Designing an antibody against a Salmonella DUF2635 protein

A phenylalanine sits on a loop of the DUF2635 domain-containing protein from Salmonella enterica, and in the starting model both chains of an antibody Fv gathered around it. All structures and binding changes described here came from computer prediction, with nothing measured at the bench.

The target sequence: MKTFFIKPAPGRMVRDPDTLEFLQPDGEEKPFTPYWCRRLDDGDVIEFDPNEAQPAVTAGKAKAAVVTAADVEKSA

The starting antibody: VH: QVQLVQSGAEVKKPGASVKVSCKASGYTFTDDYMNWVRQAPGQGLEWMGWIYPKNGNTNYAQKVQGRVTMTADTSTSTAYMDLRSLRSDDTAVYYCAREYYDFDNYNIYGMDVWGQGTTVTVSS VL: DIVMTQTPLSLSVTPGQPASISCKSSQSLPRVAGSYLFYWYLQKPGQPPQLLIYEASNRASGVPDRFSGSGSGTDFTLKISRVEAEDVGIYYCMQSRHEPFTFGQGTKVEIK

A model of the two together, with the target as the first chain:
């Protein structure tokens, strides 16, 4: 599965054309598609390396991640 | 089988407008960008712009900006290119071409299927 | 706009011999997700263009393995290991990394 990690450029709000939800400010993994490539070219999004930009990943013992006990249902 | 079928040839005078249609079949019309590319007689390929049928967004080449409108009718799976204020150097074959994205392998194939072309002749 | 410069503009090849077409972009075409948004098309006489190579180096469906693409940055190459009569036409490179999308001026390949 070919994907990349992108986040909104400063001051931008970018909507996913399939989910209709805004791209999270900290970024998301998205498929390599013409839509996202064009958002990169027009400066609406920035590609980033999540392995460098994840300082709090190991701190998640206190339910830092949204997908805790509720998983998909209760976290909504 | 994916197919793009374009409207027929047009003969126009300078200053007129032309609207070329491109009817898509064999795929989900809203999944892929539709590009328009033209080719003047004996010349190379010139990209004119694209439309994204999912949301109607467009982008046009600077040379035709202000004279072109690209639209998509999702109910008929038909893309349209309307070129106004025609000049003799707009004489060309006009192609629609879908830009295919492979959902299974996440590849951007580029323009994998082209319409048959529509000859537009602009002469006085 | 990014100018795509093809060399040679015309190529006359003895059947069974190799051919090589160069395409140079006026600006870098950086990879996105590890892939180059760079393509090769063939326009046979009287036909619309057809896709040969996508993402710089991958053959489109039905394209024979005698066609190969390579390159990076600003320099891309299409090679035909053994030219056949059905390969006659005009070859275009194209980039979609930066808008507007731009084509090379074309390379006409003929059999001599």

Residues are numbered sequentially along each chain, which makes that phenylalanine target F32. Just past it, a helix carries target P34, Y35, C37, R38, L40, D41 and D42, while K2 and F4 join the site from the start of the chain. Each round altered the running best, initially the starting antibody, and a change was carried forward only if the design ranked better.

Round 1 tried heavy-chain Y101P in CDR-H3. The tyrosine lay against target F32, T33 and P34 and hydrogen-bonded to the F32 backbone. The variant ranked far worse, and no reliable binding pose emerged. Proline cannot donate that hydrogen bond, and it may also have bent the loop.

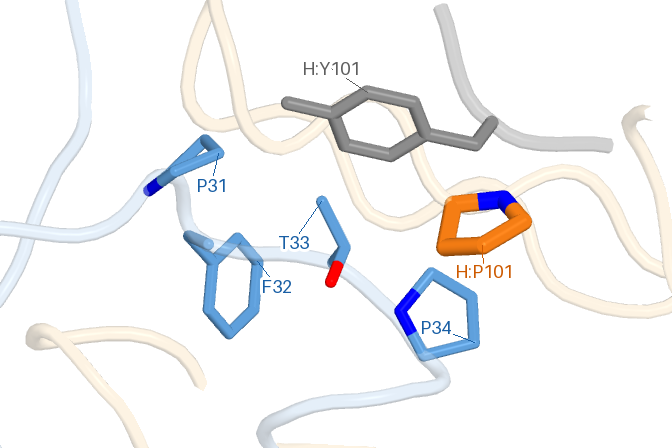
Heavy-chain Y101P overlaid on the earlier pose, with the old side chain gray, the new one orange and target P31, F32, T33 and P34 blue. Each close-up shows one of several predicted models, with close polar atoms joined by dashes; some don't hold up in repeat predictions, and the text doesn't count them.

Round 2 combined heavy-chain Y33Q with light-chain F101Q. The CDR-H1 tyrosine touched target P34, Y35 and R38, and the CDR-L3 phenylalanine also met R38. The pair scored far below the running best and could not be placed with confidence. Losing aromatic cover over the helix is a plausible cause, though the two effects cannot be separated.

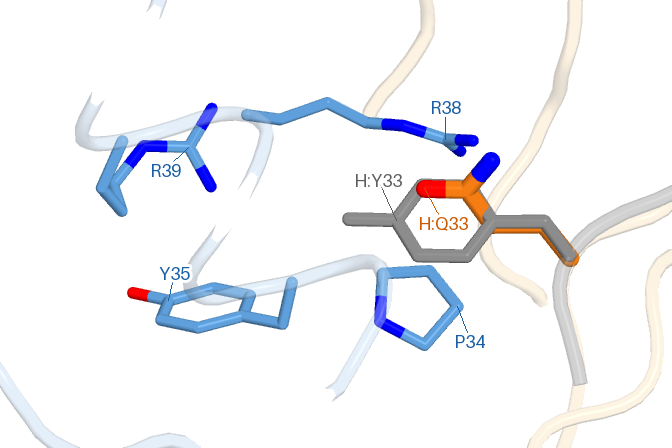
Heavy-chain Y33Q on the earlier pose, beside target P34, Y35 and R38.

In round 3, heavy-chain Y101L again replaced the tyrosine lying along target F32 to P34. This was predicted to be strongly deleterious, leaving the pose uncertain. Leucine is hydrophobic but has neither ring nor hydroxyl, which suggests that greasy bulk alone was insufficient here.

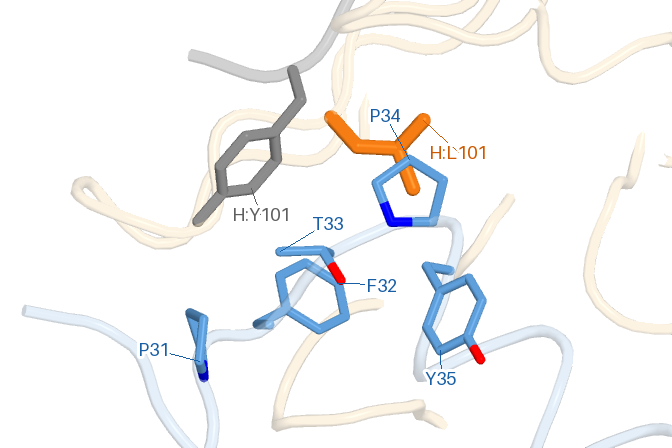
Heavy-chain Y101L on the earlier pose, near target F32, T33 and P34.

Round 4 made light-chain A33V in CDR-L1, where the alanine rested against target F4 and F32. The design was predicted to bind far worse, with no dependable model of the complex. A branched side chain probably needed more room than the two rings allowed.

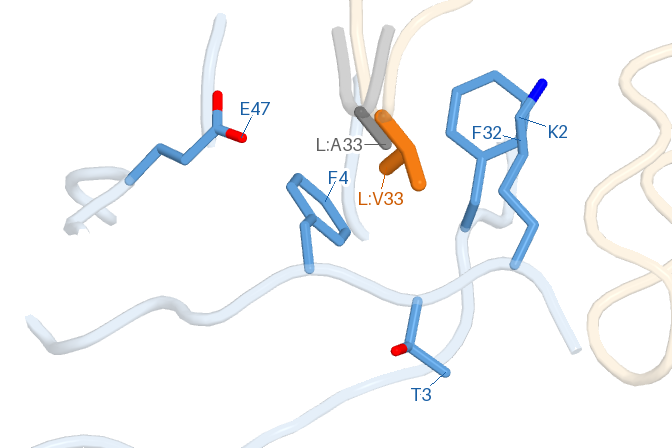
Light-chain A33V on the earlier pose, with target K2, F4 and F32.

Light-chain V32S/H98Y came in round 5. The CDR-L1 valine sat in a hydrophobic patch of target F4, F32, C37 and L40, while the CDR-L3 histidine hydrogen-bonded to target D41. The result ranked far worse and lacked a convincing pose. Serine would be a poor match for the oily patch, and tyrosine might not preserve the hydrogen bond, so either could be responsible.

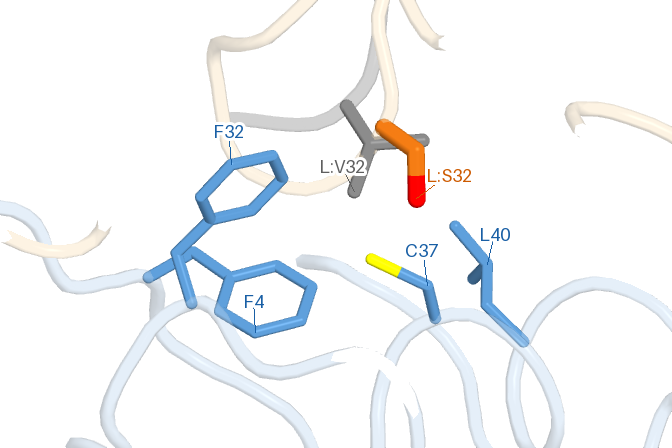
Light-chain V32S on the earlier pose, among target F4, F32, C37 and L40.

Round 6 tried light-chain V32I, changing the same valine against target F4, F32, C37 and L40. It scored above the starting antibody and became the running best. Isoleucine touched the same residues, so its extra carbon likely filled the patch more completely. Later rounds all carried this change.

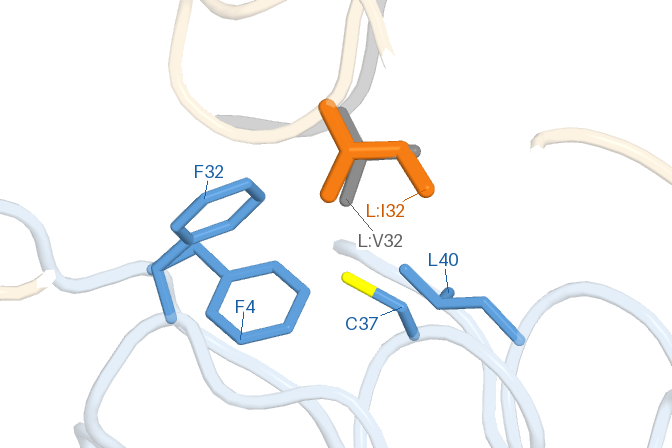
Light-chain V32I among target F4, F32, C37 and L40.

Round 7 made heavy-chain N55K/Y101S. The CDR-H2 asparagine only grazed target Y35, whereas the tyrosine held the stretch from target F32 to P34. Together the changes were predicted to be highly deleterious, and the pose was unresolved. Earlier results point toward the lost tyrosine, although the lysine was never tested alone.

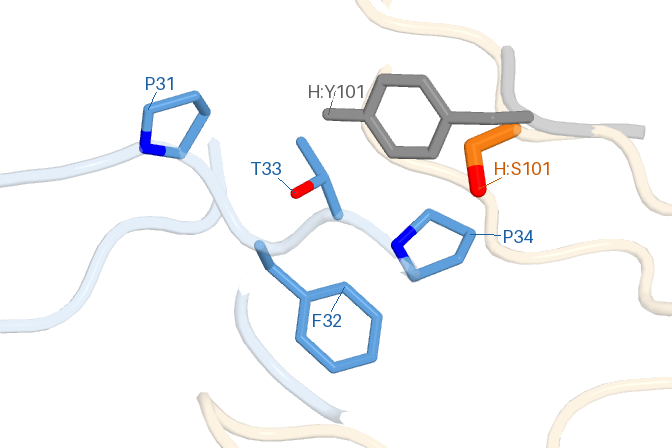
Heavy-chain Y101S on the earlier pose, alongside target F32, T33 and P34.

Round 8 paired heavy-chain W50Q with light-chain S35Y. The CDR-H2 tryptophan leaned on target R38, and the CDR-L1 serine hydrogen-bonded to target K2 while touching F32. This design scored far below the running best, with no trustworthy placement. One change may have stripped a broad surface from the arginine, and the other may have crowded a space suited to serine.

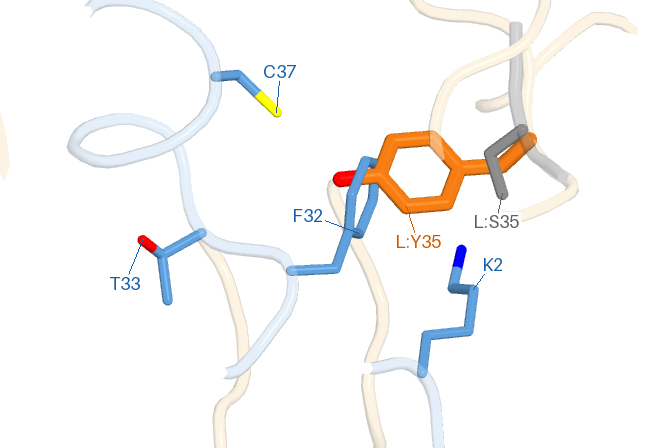
Light-chain S35Y on the earlier pose, near target K2 and F32.

In round 9, light-chain A33G removed the methyl group that met target F4 and F32. The variant ranked worse. Glycine only brushed target K2, F4, F32 and E47. Elsewhere, heavy-chain Y106 lost contact with target P31, and light-chain L37 with target F32. Taken with the valine result, this suggests a close fit that alanine filled without crowding.

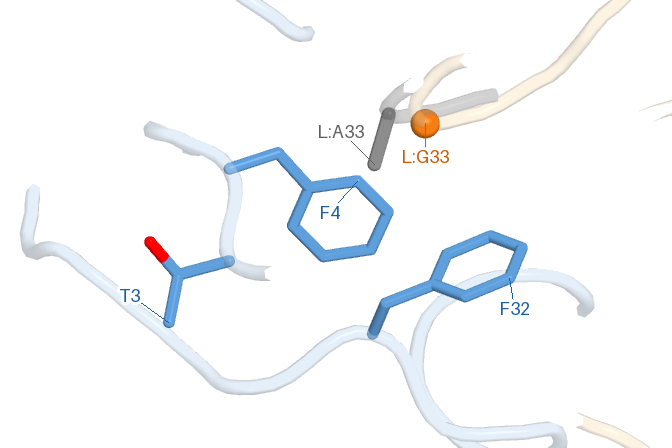
Light-chain A33G beside target T3, F4 and F32.

Round 10 tried heavy-chain E99L/Y106L, both in CDR-H3. The glutamate formed a salt bridge with target R38, and the tyrosine lay against target M1, K2 and P31. Predicted binding was far worse, and no clear pose was found. Leaving the arginine without its countercharge could explain this, but the second change may have contributed.

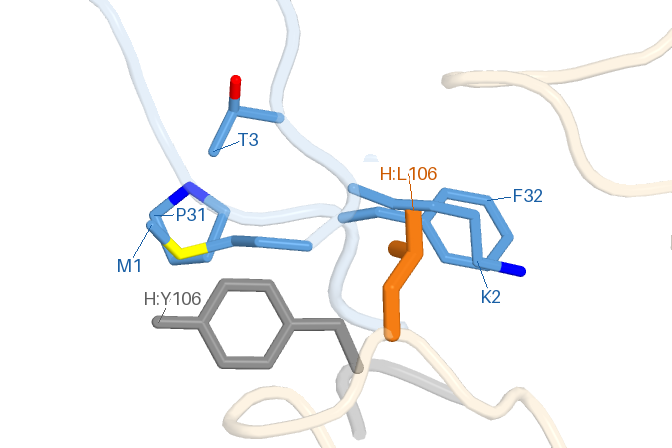
Heavy-chain Y106L on the earlier pose, with target M1, K2 and P31.

Round 11 made heavy-chain Y106D alone, replacing the ring next to target M1, K2 and P31. It ranked far worse and gave no reliable contacts to inspect. Aspartate might seem a natural partner for the nearby lysine, but it perhaps gave up packing while placing a charge where it was costly to shed water.

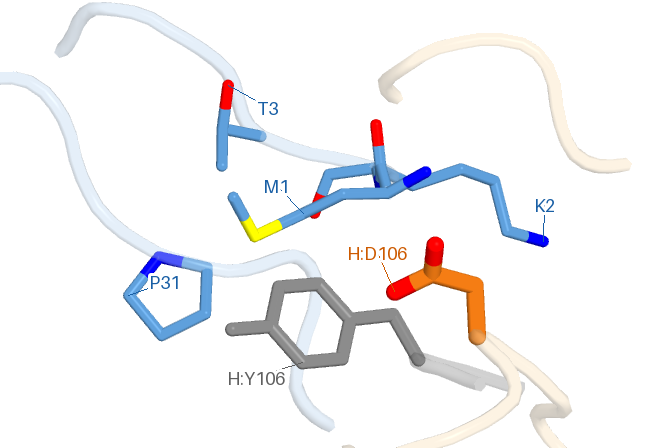
Heavy-chain Y106D on the earlier pose, near target M1, K2 and P31.

In round 12, light-chain E55W replaced the CDR-L2 glutamate that formed a salt bridge with target K2. The change was predicted to be strongly deleterious, and the complex could not be modelled confidently. Tryptophan cannot supply the negative charge, and its bulk may have added to the problem.

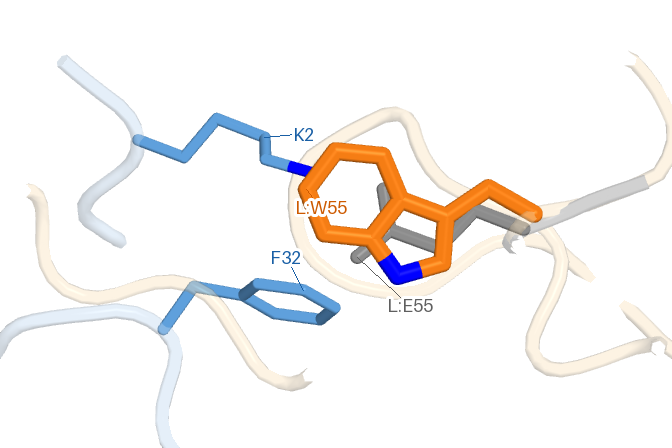
Light-chain E55W on the earlier pose, beside target K2 and F32.

Round 13 tried light-chain H98R at the histidine hydrogen-bonded to target D41. The design scored far below the running best. Arginine did form a salt bridge with D41, so the contacts do not explain the drop. An attractive charge pair in a model does not guarantee a better design.

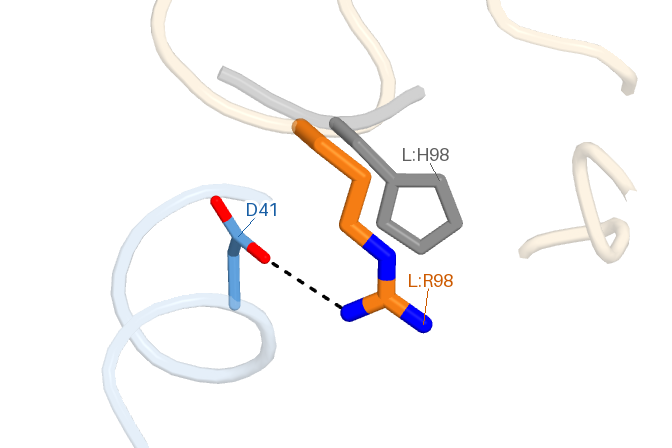
Light-chain H98R with target D41.

Round 14 combined heavy-chain Y106S with light-chain E99K. The tyrosine touched target M1, K2 and P31. The CDR-L3 glutamate hydrogen-bonded through its backbone to target D41, but also held its own negative charge close to that aspartate. The pair was predicted to bind better, and both changes joined the running best.

Serine gave up target P31, kept M1 and K2, and added a hydrogen bond to the K2 backbone. Lysine preserved the backbone bond to target D41 and gained a salt bridge with D42. Turning repulsion into attraction probably helped, and the serine's new bond may have offset the missing ring, but neither change was tested alone.

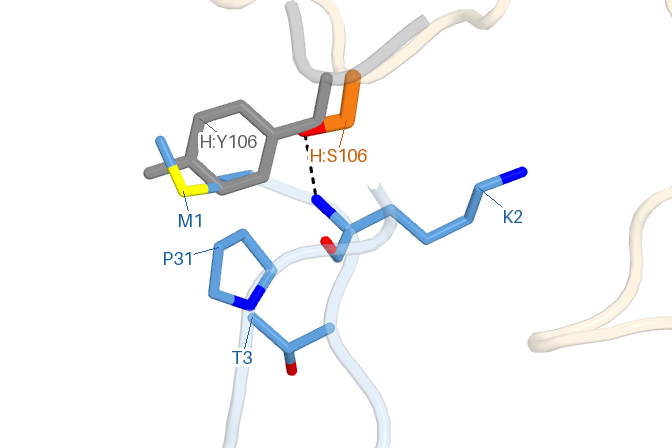
Heavy-chain Y106S beside target M1, K2, T3 and P31.

Round 15 paired heavy-chain N57R with light-chain L37Y. The CDR-H2 asparagine made only glancing contact with target E73, K74 and A76, while the CDR-L1 leucine pressed against target F32 and C37. The variant ranked far worse, and its pose shifted.

Arginine formed a salt bridge with target D44 but lay against the like-charged R39, and tyrosine kept target F32 without C37. Heavy-chain F103 gained contact with target P31 and T33, while heavy-chain S106 lost target M1 and heavy-chain I108 lost target F32 and T33. Either the new charge or the larger ring could have unsettled the central packing.

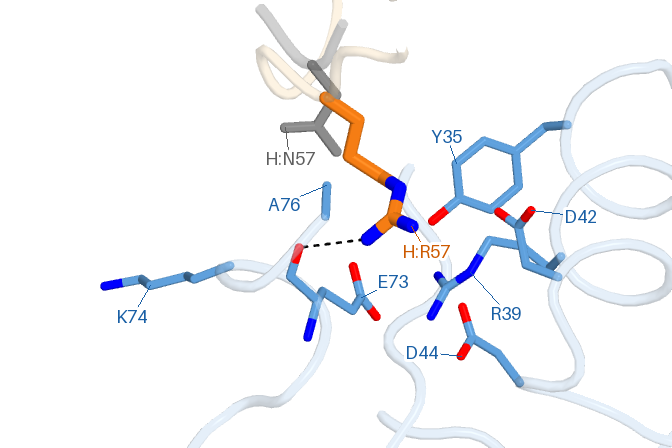
Heavy-chain N57R with target R39, D44, E73, K74 and A76.

Round 16 made heavy-chain Y33S/Y101M. The first tyrosine covered target P34, Y35 and R38, and the second covered F32 to P34 and bonded to the F32 backbone. The combination scored far below the running best, without a credible pose. Removing both rings around target P34 probably cost more than serine and methionine could replace.

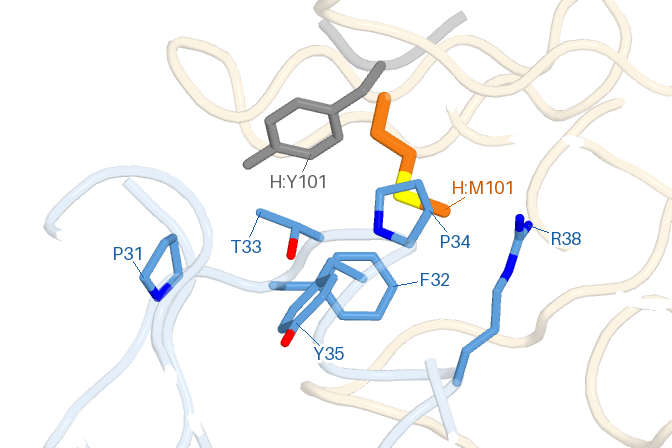
Heavy-chain Y101M on the earlier pose, near target F32, T33 and P34.

Round 17 tried heavy-chain K54V/S106V. The CDR-H2 lysine touched target P17 and formed a salt bridge with D18, while the serine met target M1 and K2 and bonded to the K2 backbone. The design was predicted to bind far worse. Heavy-chain V54 had no lasting contact with the target, and heavy-chain V106 touched target M1, K2 and F32 without the hydrogen bond. The added packing apparently did not make up for the lost polar interactions.

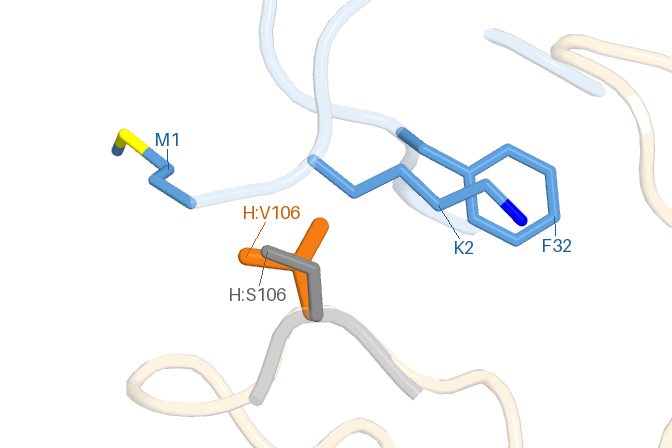
Heavy-chain S106V beside target M1, K2 and F32.

The best design overall came from round 14 and carried heavy-chain Y106S with light-chain V32I/E99K. It ranked far better than the starting antibody, although confidence in its predicted interface was moderate.

Its sequence: VH: QVQLVQSGAEVKKPGASVKVSCKASGYTFTDDYMNWVRQAPGQGLEWMGWIYPKNGNTNYAQKVQGRVTMTADTSTSTAYMDLRSLRSDDTAVYYCAREYYDFDNSNIYGMDVWGQGTTVTVSS VL: DIVMTQTPLSLSVTPGQPASISCKSSQSLPRIAGSYLFYWYLQKPGQPPQLLIYEASNRASGVPDRFSGSGSGTDFTLKISRVEAEDVGIYYCMQSRHKPFTFGQGTKVEIK

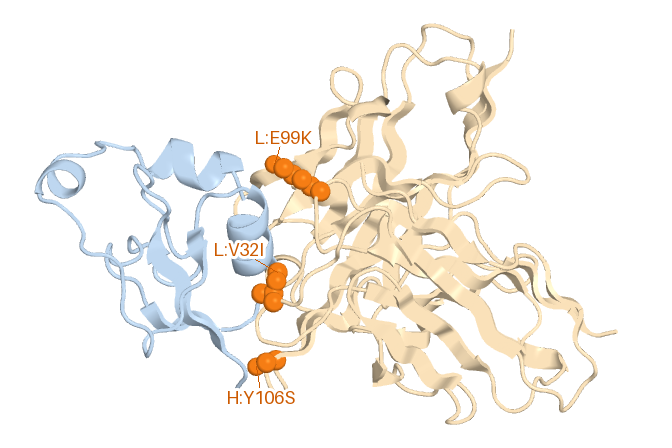
The whole final complex, with the target pale blue, the antibody pale orange and the side chains that differ from the start as orange spheres.

The predictions favor a binder that fits closely around target F32. On the light-chain side, that means isoleucine at position 32 for the patch formed with target F4, C37 and L40, and alanine at 33, where both glycine and valine ranked worse. Light-chain L37 and heavy-chain I108 added hydrophobic packing. Heavy-chain 101 favors tyrosine, with its ring along the target loop and a hydrogen bond to the backbone. Every design that replaced it ranked far worse.

Around that center, the models favor giving the target's charges suitable partners. Target R38 paired with heavy-chain E99 amid the rings of heavy-chain Y33 and W50 and light-chain F101, though these were only changed in combinations. Target K2 was served by glutamate at light-chain 55 and by small hydrogen-bonding serines at light-chain 35 and heavy-chain 106. Target D41 and D42 suited histidine at light-chain 98 and lysine at light-chain 99, while target D18 paired with heavy-chain K54.

The predictions argue against stripping aromatic cover from the target helix, adding large side chains to the tight spaces beside target F32, or trading salt bridges for hydrophobic bulk. They also discourage choosing by charge alone, since aspartate at heavy-chain 106 and arginine at light-chain 98 each looked complementary and each ranked far worse.